Designing a nanobody against a Desulfobotulus ATP-binding protein

This site on an ATP-binding protein from Desulfobotulus poses a problem of mixed chemistry. Its helices present leucines, isoleucines and phenylalanines among glutamates and lysines, beside a glycine-rich loop. A binder has to cover the nonpolar surface without stranding charged groups away from water. All structures and binding effects here come from computation alone, with nothing measured.

Target sequence: MKKIRVEAVLDKLETVLVFTGEEAEAAGLDPGKCIKLALVLEEAFVNICSYAYPEGSGITEIFCYTDESFFMVEIHDEGEAFNILSLPDPDTSLGIDEREIGGLGIHFIRKFTDKVTYRREENRNILSMHFGIH

Starting nanobody: QVQLVESGGGLVQPRGSLRLSCAASGFTSSIYAASWYRQAPGKEREMVSTIYLLRGIPNYSDSVKGRFTISRDNAKNTVYLHMNSLKPEDTAVYYCNAFTIDGNPWGQGTQVTVSS

Numbering runs sequentially along each chain and follows no antibody scheme. Swaps are always in the binder. Each candidate is built on and compared with the baseline, the best design so far, which is initially the starting nanobody.

1. Does S35N+I57L raise, lower or preserve binding to the target? Result: it lowers predicted binding. In the baseline, S35 in CDR1 grazes target I35, and I57 in CDR2 rests against target L13 and L17. The candidate has no reliable bound arrangement. A larger residue at 35 or altered branching at 57 could spoil the fit, but the pair cannot be separated.

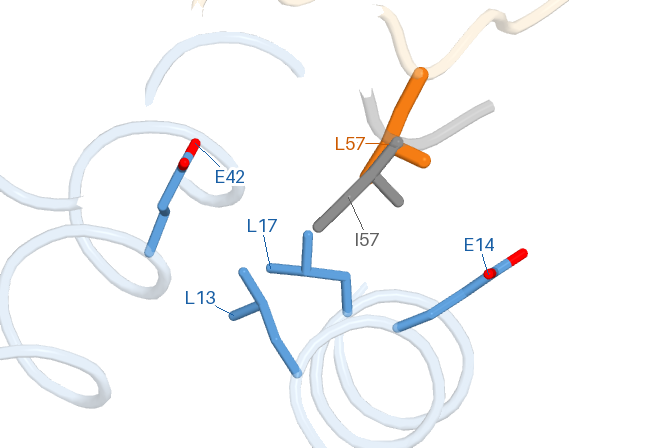
I57L near target L13, E14 and L17, with the old side chain gray, the new one orange and target residues blue. Each close-up shows one of several predicted models, with close polar atoms joined by dashes; the description keeps to bonds found in a majority of the models.

2. Is the I101L variant, changed in CDR3, a stronger binder? Result: yes, it is predicted to be stronger. Isoleucine only brushes target F108 and K111, whereas leucine settles against both and adds target F112. Moving the branch one carbon outward probably suits this aromatic patch. I101L enters the baseline.

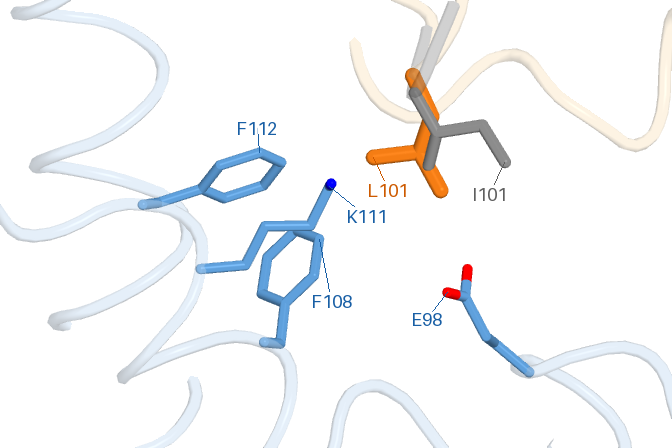
I101L with target F108, K111 and F112.

3. Could F99E in CDR3 boost affinity? Result: no, it is predicted to reduce binding sharply. Phenylalanine lies against target I35, K36, L39 and F112, and glutamate keeps only I35 and L39. Binder R55 also loses its packing against target E42, as does binder L101 against target F112. In this candidate the carboxylate forms no salt bridge, so it plausibly gives up nonpolar contact with nothing in return.

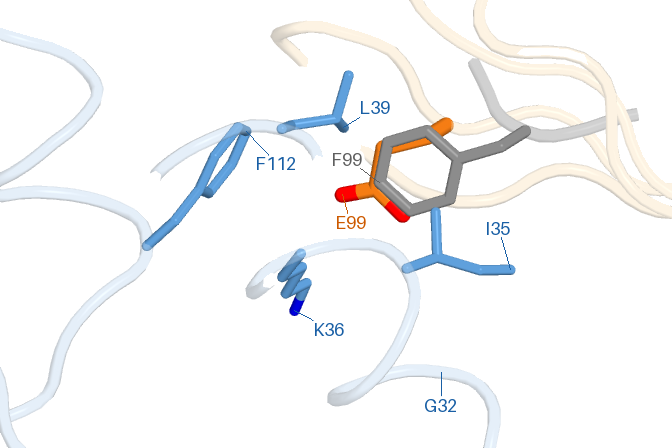
F99E with target I35, K36, L39 and F112.

4. Is S30H in CDR1 positive, negative or null for affinity? Result: null, as predicted by the model. Serine has no lasting contact with the target, and histidine merely skims target I96, while binder Y52 slips off target L39. Position 30 seems to lie at the rim of the interface. The baseline keeps serine.

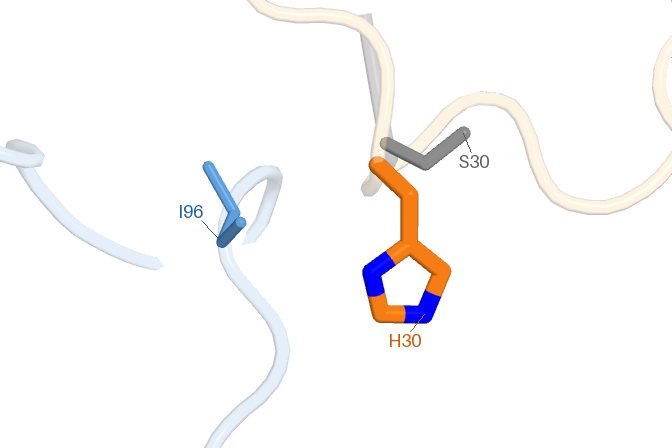
S30H beside target I96.

5. What does S35L+L54V do to the interaction? Result: it greatly loosens the modelled interaction. Baseline S35 lightly touches target I35, and L54 in CDR2 leans on target E42 and L104. After the swaps, the binder cannot be placed with confidence. Leucine may crowd position 35, or valine may fit poorly at 54, and neither is tested alone.

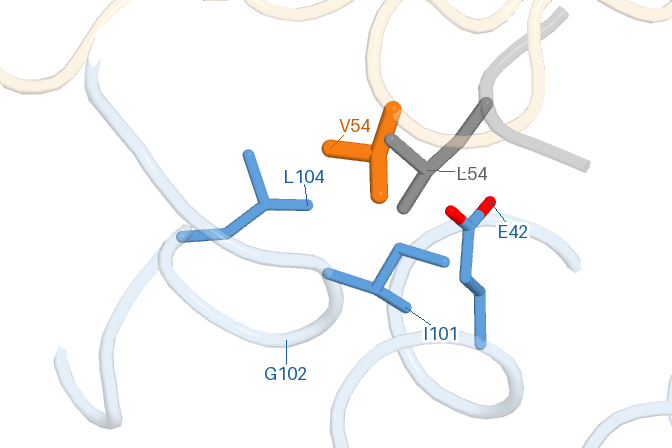
L54V near target E42, I101 and L104.

6. Does S30L+P58Y raise, lower or preserve binding? Result: it lowers computed binding. Leucine gives position 30 a contact with target I96, but tyrosine in CDR2 loses the one that proline makes with target E14. Elsewhere, binder A33, T50 and F99 gain target L39, I35 and G32, respectively. However, binder F99 leaves target L39 and F112, and the salt bridge from binder K65 to target E22 breaks. These scattered changes suggest a shift of the whole binder, which either swap could cause.

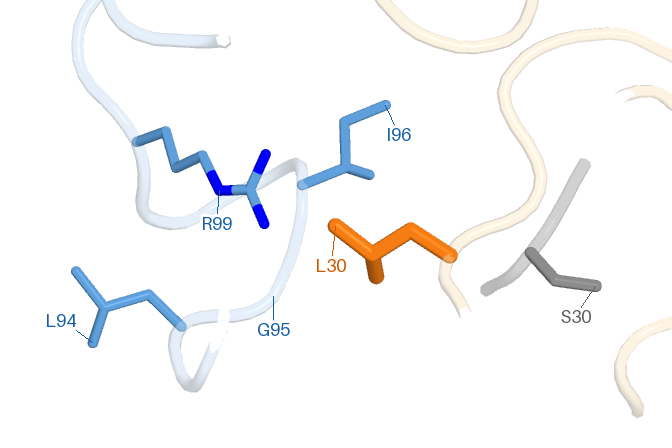
S30L near target L94, I96 and R99.

7. Is the L54I variant a stronger binder? Result: no, it is expected to bind about as well. Isoleucine keeps leucine's contacts with target E42 and L104 and adds target I96. The isomers appear interchangeable here, and an extra contact need not bring a benefit. L54 stays in the baseline.

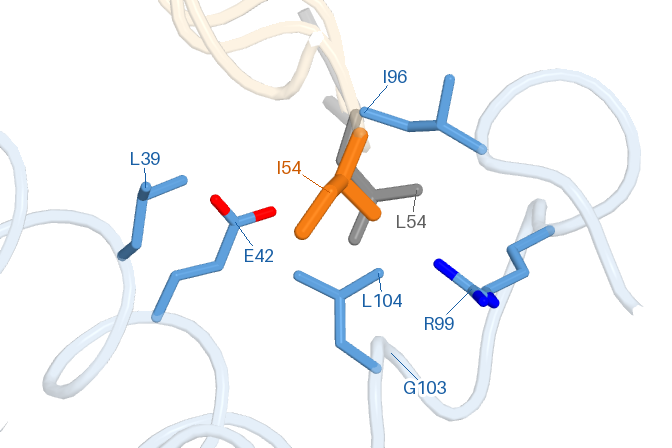
L54I with target E42, I96 and L104.

8. Could Y52W in CDR2 boost affinity? Result: no, it is expected to reduce binding a great deal. Tyrosine lies across target I35, A38 and L39 on one helix face, while tryptophan yields no dependable complex. The small alanine probably leaves a hollow that fits one ring but not the wider indole.

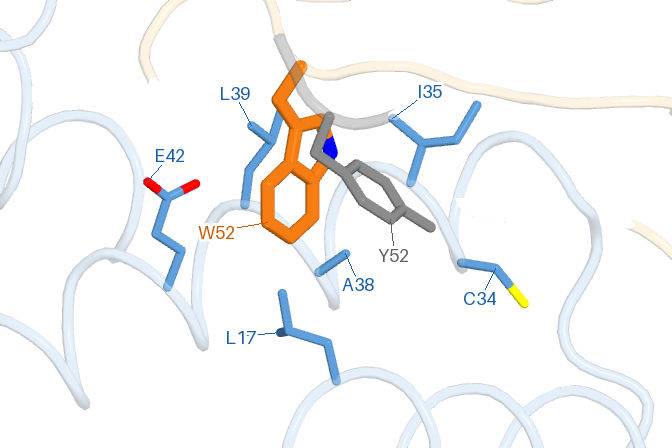
Y52W with target I35, A38 and L39.

9. Is Y32F in CDR1 positive, negative or null for affinity? Result: the predicted effect is negative. Tyrosine meets target L39, L104 and F108, and phenylalanine retains only the two leucines. Since the swap removes just the hydroxyl, the added reach or polarity of that tip appears useful.

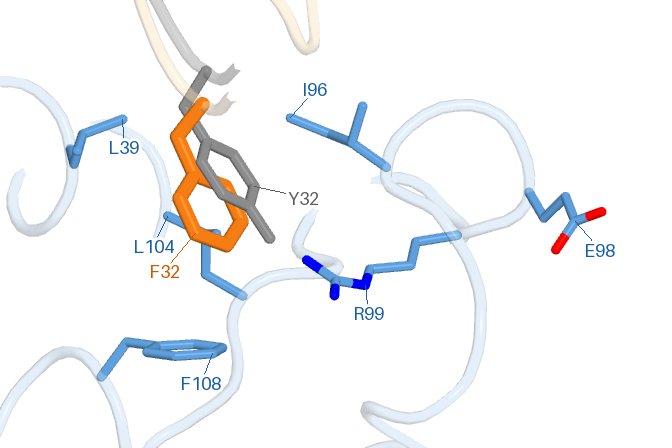
Y32F with target L39, L104 and F108.

10. What does R55K in CDR2 do to the interaction? Result: it loosens the predicted interaction severely. Arginine lies against target E42 and V46 and forms a salt bridge with that glutamate. Lysine keeps the charge, yet gives no trustworthy binding geometry. Positive charge alone is apparently insufficient, and arginine's broad, flat end may be what matters.

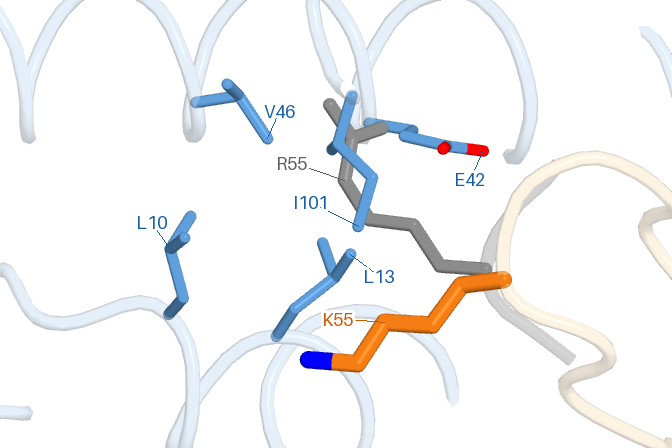
R55K with target L13, E42 and V46.

11. Does Y52M raise, lower or preserve binding? Result: it lowers modelled binding. Methionine holds on to target A38 and L39 but gives up target I35, which binder T50 picks up. Binder L101 gains a backbone hydrogen bond to target K111 and loses target F112. A flexible chain seems to cover this helix face less well than tyrosine's ring.

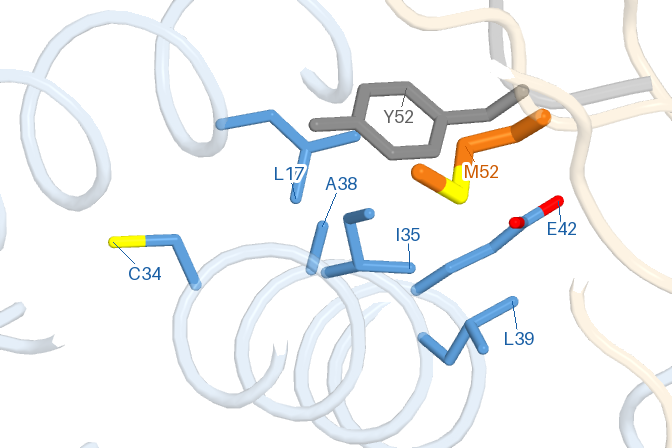
Y52M with target I35, A38 and L39.

12. Is the A33G+Y52N variant a stronger binder? Result: no, it is predicted to be much weaker. Baseline A33 in CDR1 just reaches target I35, and Y52 spans target I35, A38 and L39. No convincing complex emerges once both shrink. Small, polar asparagine is a poor chemical match for that surface, though glycine may also contribute by making CDR1 more flexible.

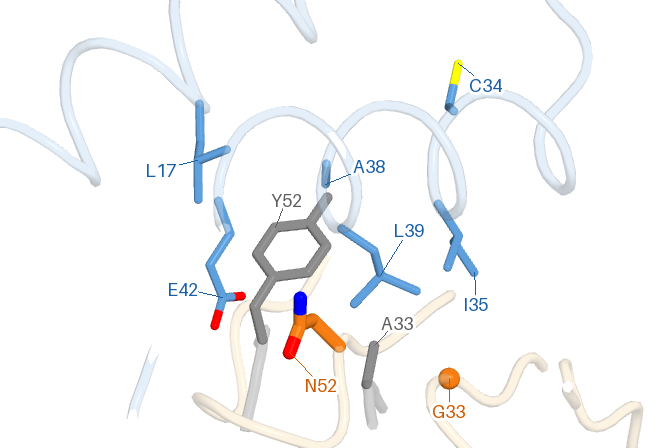
Y52N+A33G near target I35, A38 and L39.

13. Could R55E boost affinity? Result: no, it is predicted to reduce binding drastically. Arginine's packing against target V46 and its salt bridge to target E42 give way to an uncertain placement of the binder. Glutamate is shorter and would bring its negative charge near the target's, so lost coverage and repulsion are both plausible causes.

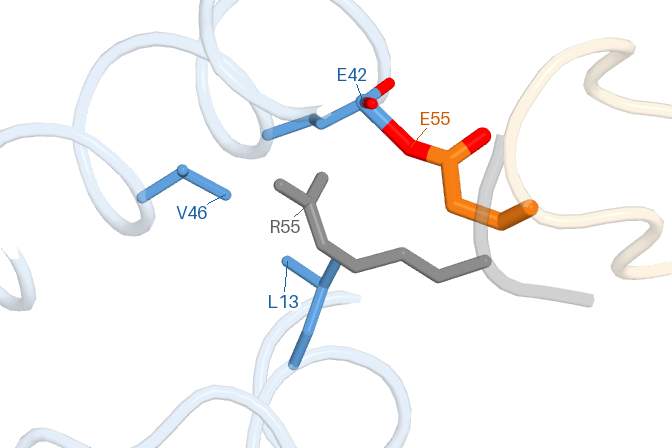
R55E with target L13, E42 and V46.

14. Is L54R+R55Y positive, negative or null for affinity? Result: the computed effect is positive. Tyrosine at 55 gives up the salt bridge but still lies against target E42 and V46, and it adds target L10 and L13. At 54, leucine's packing on target E42 and L104 becomes light contact between arginine and target E42, I96 and G103. The ring may cover the nonpolar patch better while arginine keeps a positive charge near the glutamate, although this candidate cannot divide the credit. Both swaps enter the baseline.

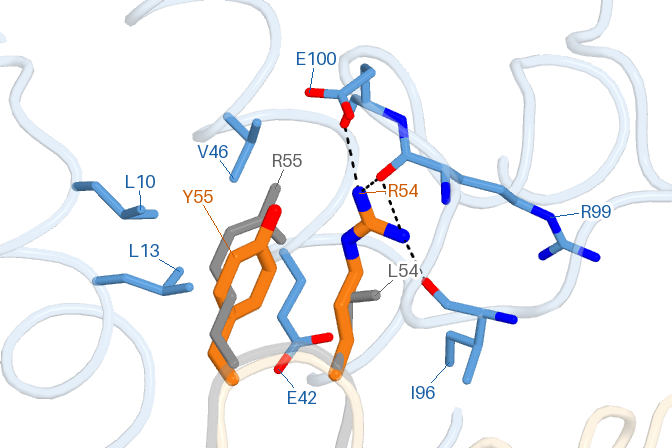
R55Y+L54R with target L10, L13, E42, V46 and I96.

15. What does Y32I+Y55L do to the interaction? Result: it loosens the computed interaction greatly. Baseline Y32 touches target L39 and L104, and Y55 covers target L10, L13, E42 and V46. With both rings replaced, the binder finds no credible seat. Shorter aliphatic chains may lack the reach or the polar tip, and either swap could be responsible.

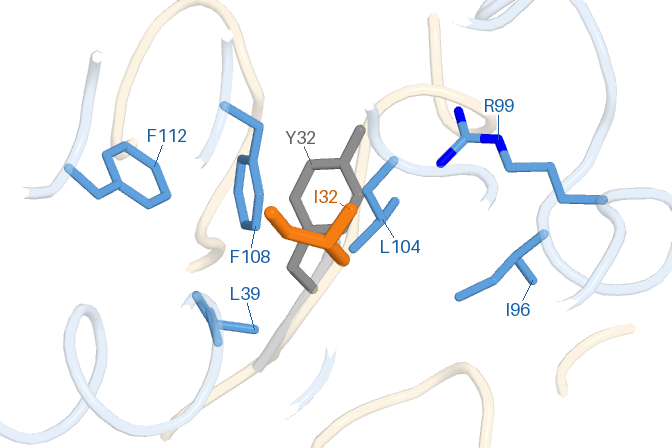
Y32I near target L39, L104 and F108.

16. Does Y32R+F99E raise, lower or preserve binding? Result: it raises predicted binding. Arginine keeps tyrosine's contacts with target L39 and L104, adds target I101, and hydrogen-bonds to the backbone of target G102 and G103. Glutamate retains phenylalanine's contacts with target I35, K36, L39 and F112 and forms a salt bridge to K36. Binder R54 gains target G102, while binder L101 loses target F112. Unlike in candidate 3, the carboxylate now has a partner. Positions 32, 54 and 55 all differ from that candidate, so the reversal cannot be assigned to one of them. Both swaps are carried forward.

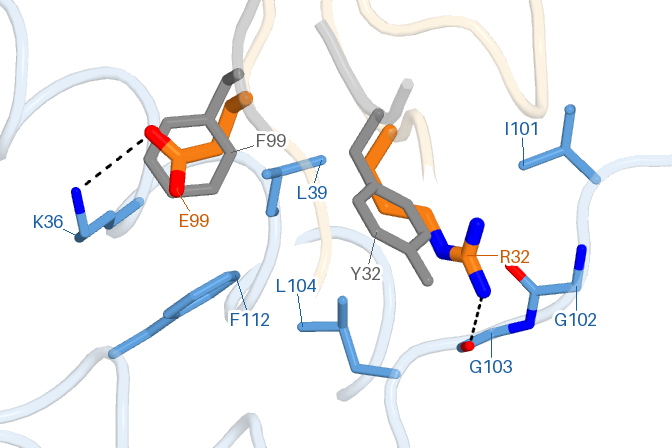
F99E+Y32R with target K36, L39, G102, G103 and F112.

17. Is the Y55R variant a stronger binder? Result: no, it is expected to be weaker. Arginine keeps target L10 and L13 but loses tyrosine's contacts with target E42 and V46. Binder R54 moves onto target E42 and away from target I101 and G102. This single swap favors tyrosine in the present setting, perhaps because its ring spans the patch and lets the neighboring arginine stay by the loop.

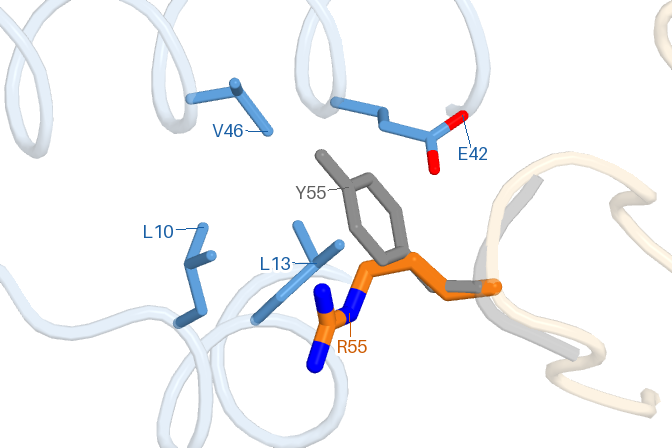
Y55R with target L10, L13, E42 and V46.

The best design overall is candidate 16, which carries Y32R+L54R+R55Y+F99E+I101L. It is predicted to bind far better than the starting nanobody, and its interface is modelled with confidence.

Final nanobody: QVQLVESGGGLVQPRGSLRLSCAASGFTSSIRAASWYRQAPGKEREMVSTIYLRYGIPNYSDSVKGRFTISRDNAKNTVYLHMNSLKPEDTAVYYCNAETLDGNPWGQGTQVTVSS

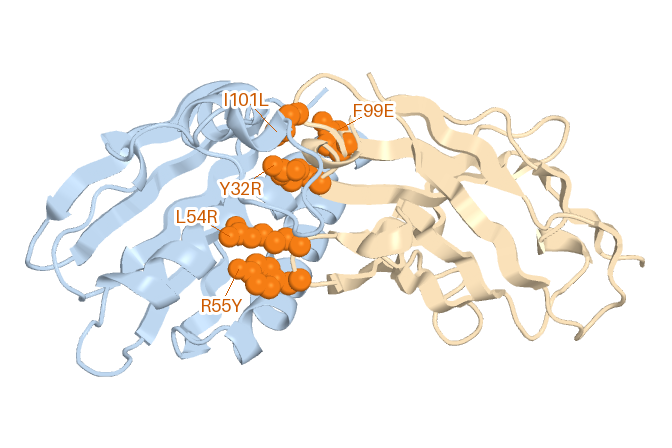
The whole final complex, with the target pale blue, the binder pale orange and side chains that differ from the start as orange spheres.

For this target, the predictions favor a nonpolar core with well-paired charges around it. Binder 52 does best as tyrosine over target I35, A38 and L39, and binder 55 as tyrosine across target L10, L13, E42 and V46. Binder I57 covers target L13, E14 and L17, and leucine suits binder 101 beside target F108. Binder A33, M47 and T50 add contacts with target L39, P31 and I35, respectively.

The favored charges arrive in paired swaps and are best treated as a set. Binder R32 reaches the backbone of the target's glycine-rich loop, binder R54 lies along that loop and forms a salt bridge with target E43 in the final model, and binder E99 pairs with target K36.

The predictions argue against tryptophan or methionine at binder 52, lysine or glutamate at 55, phenylalanine at 32, and glutamate at 99 without a charge partner. Larger residues at binder 35, asparagine at 52 and the aliphatic replacements at 32 and 55 also deserve caution, although they appear only in paired swaps.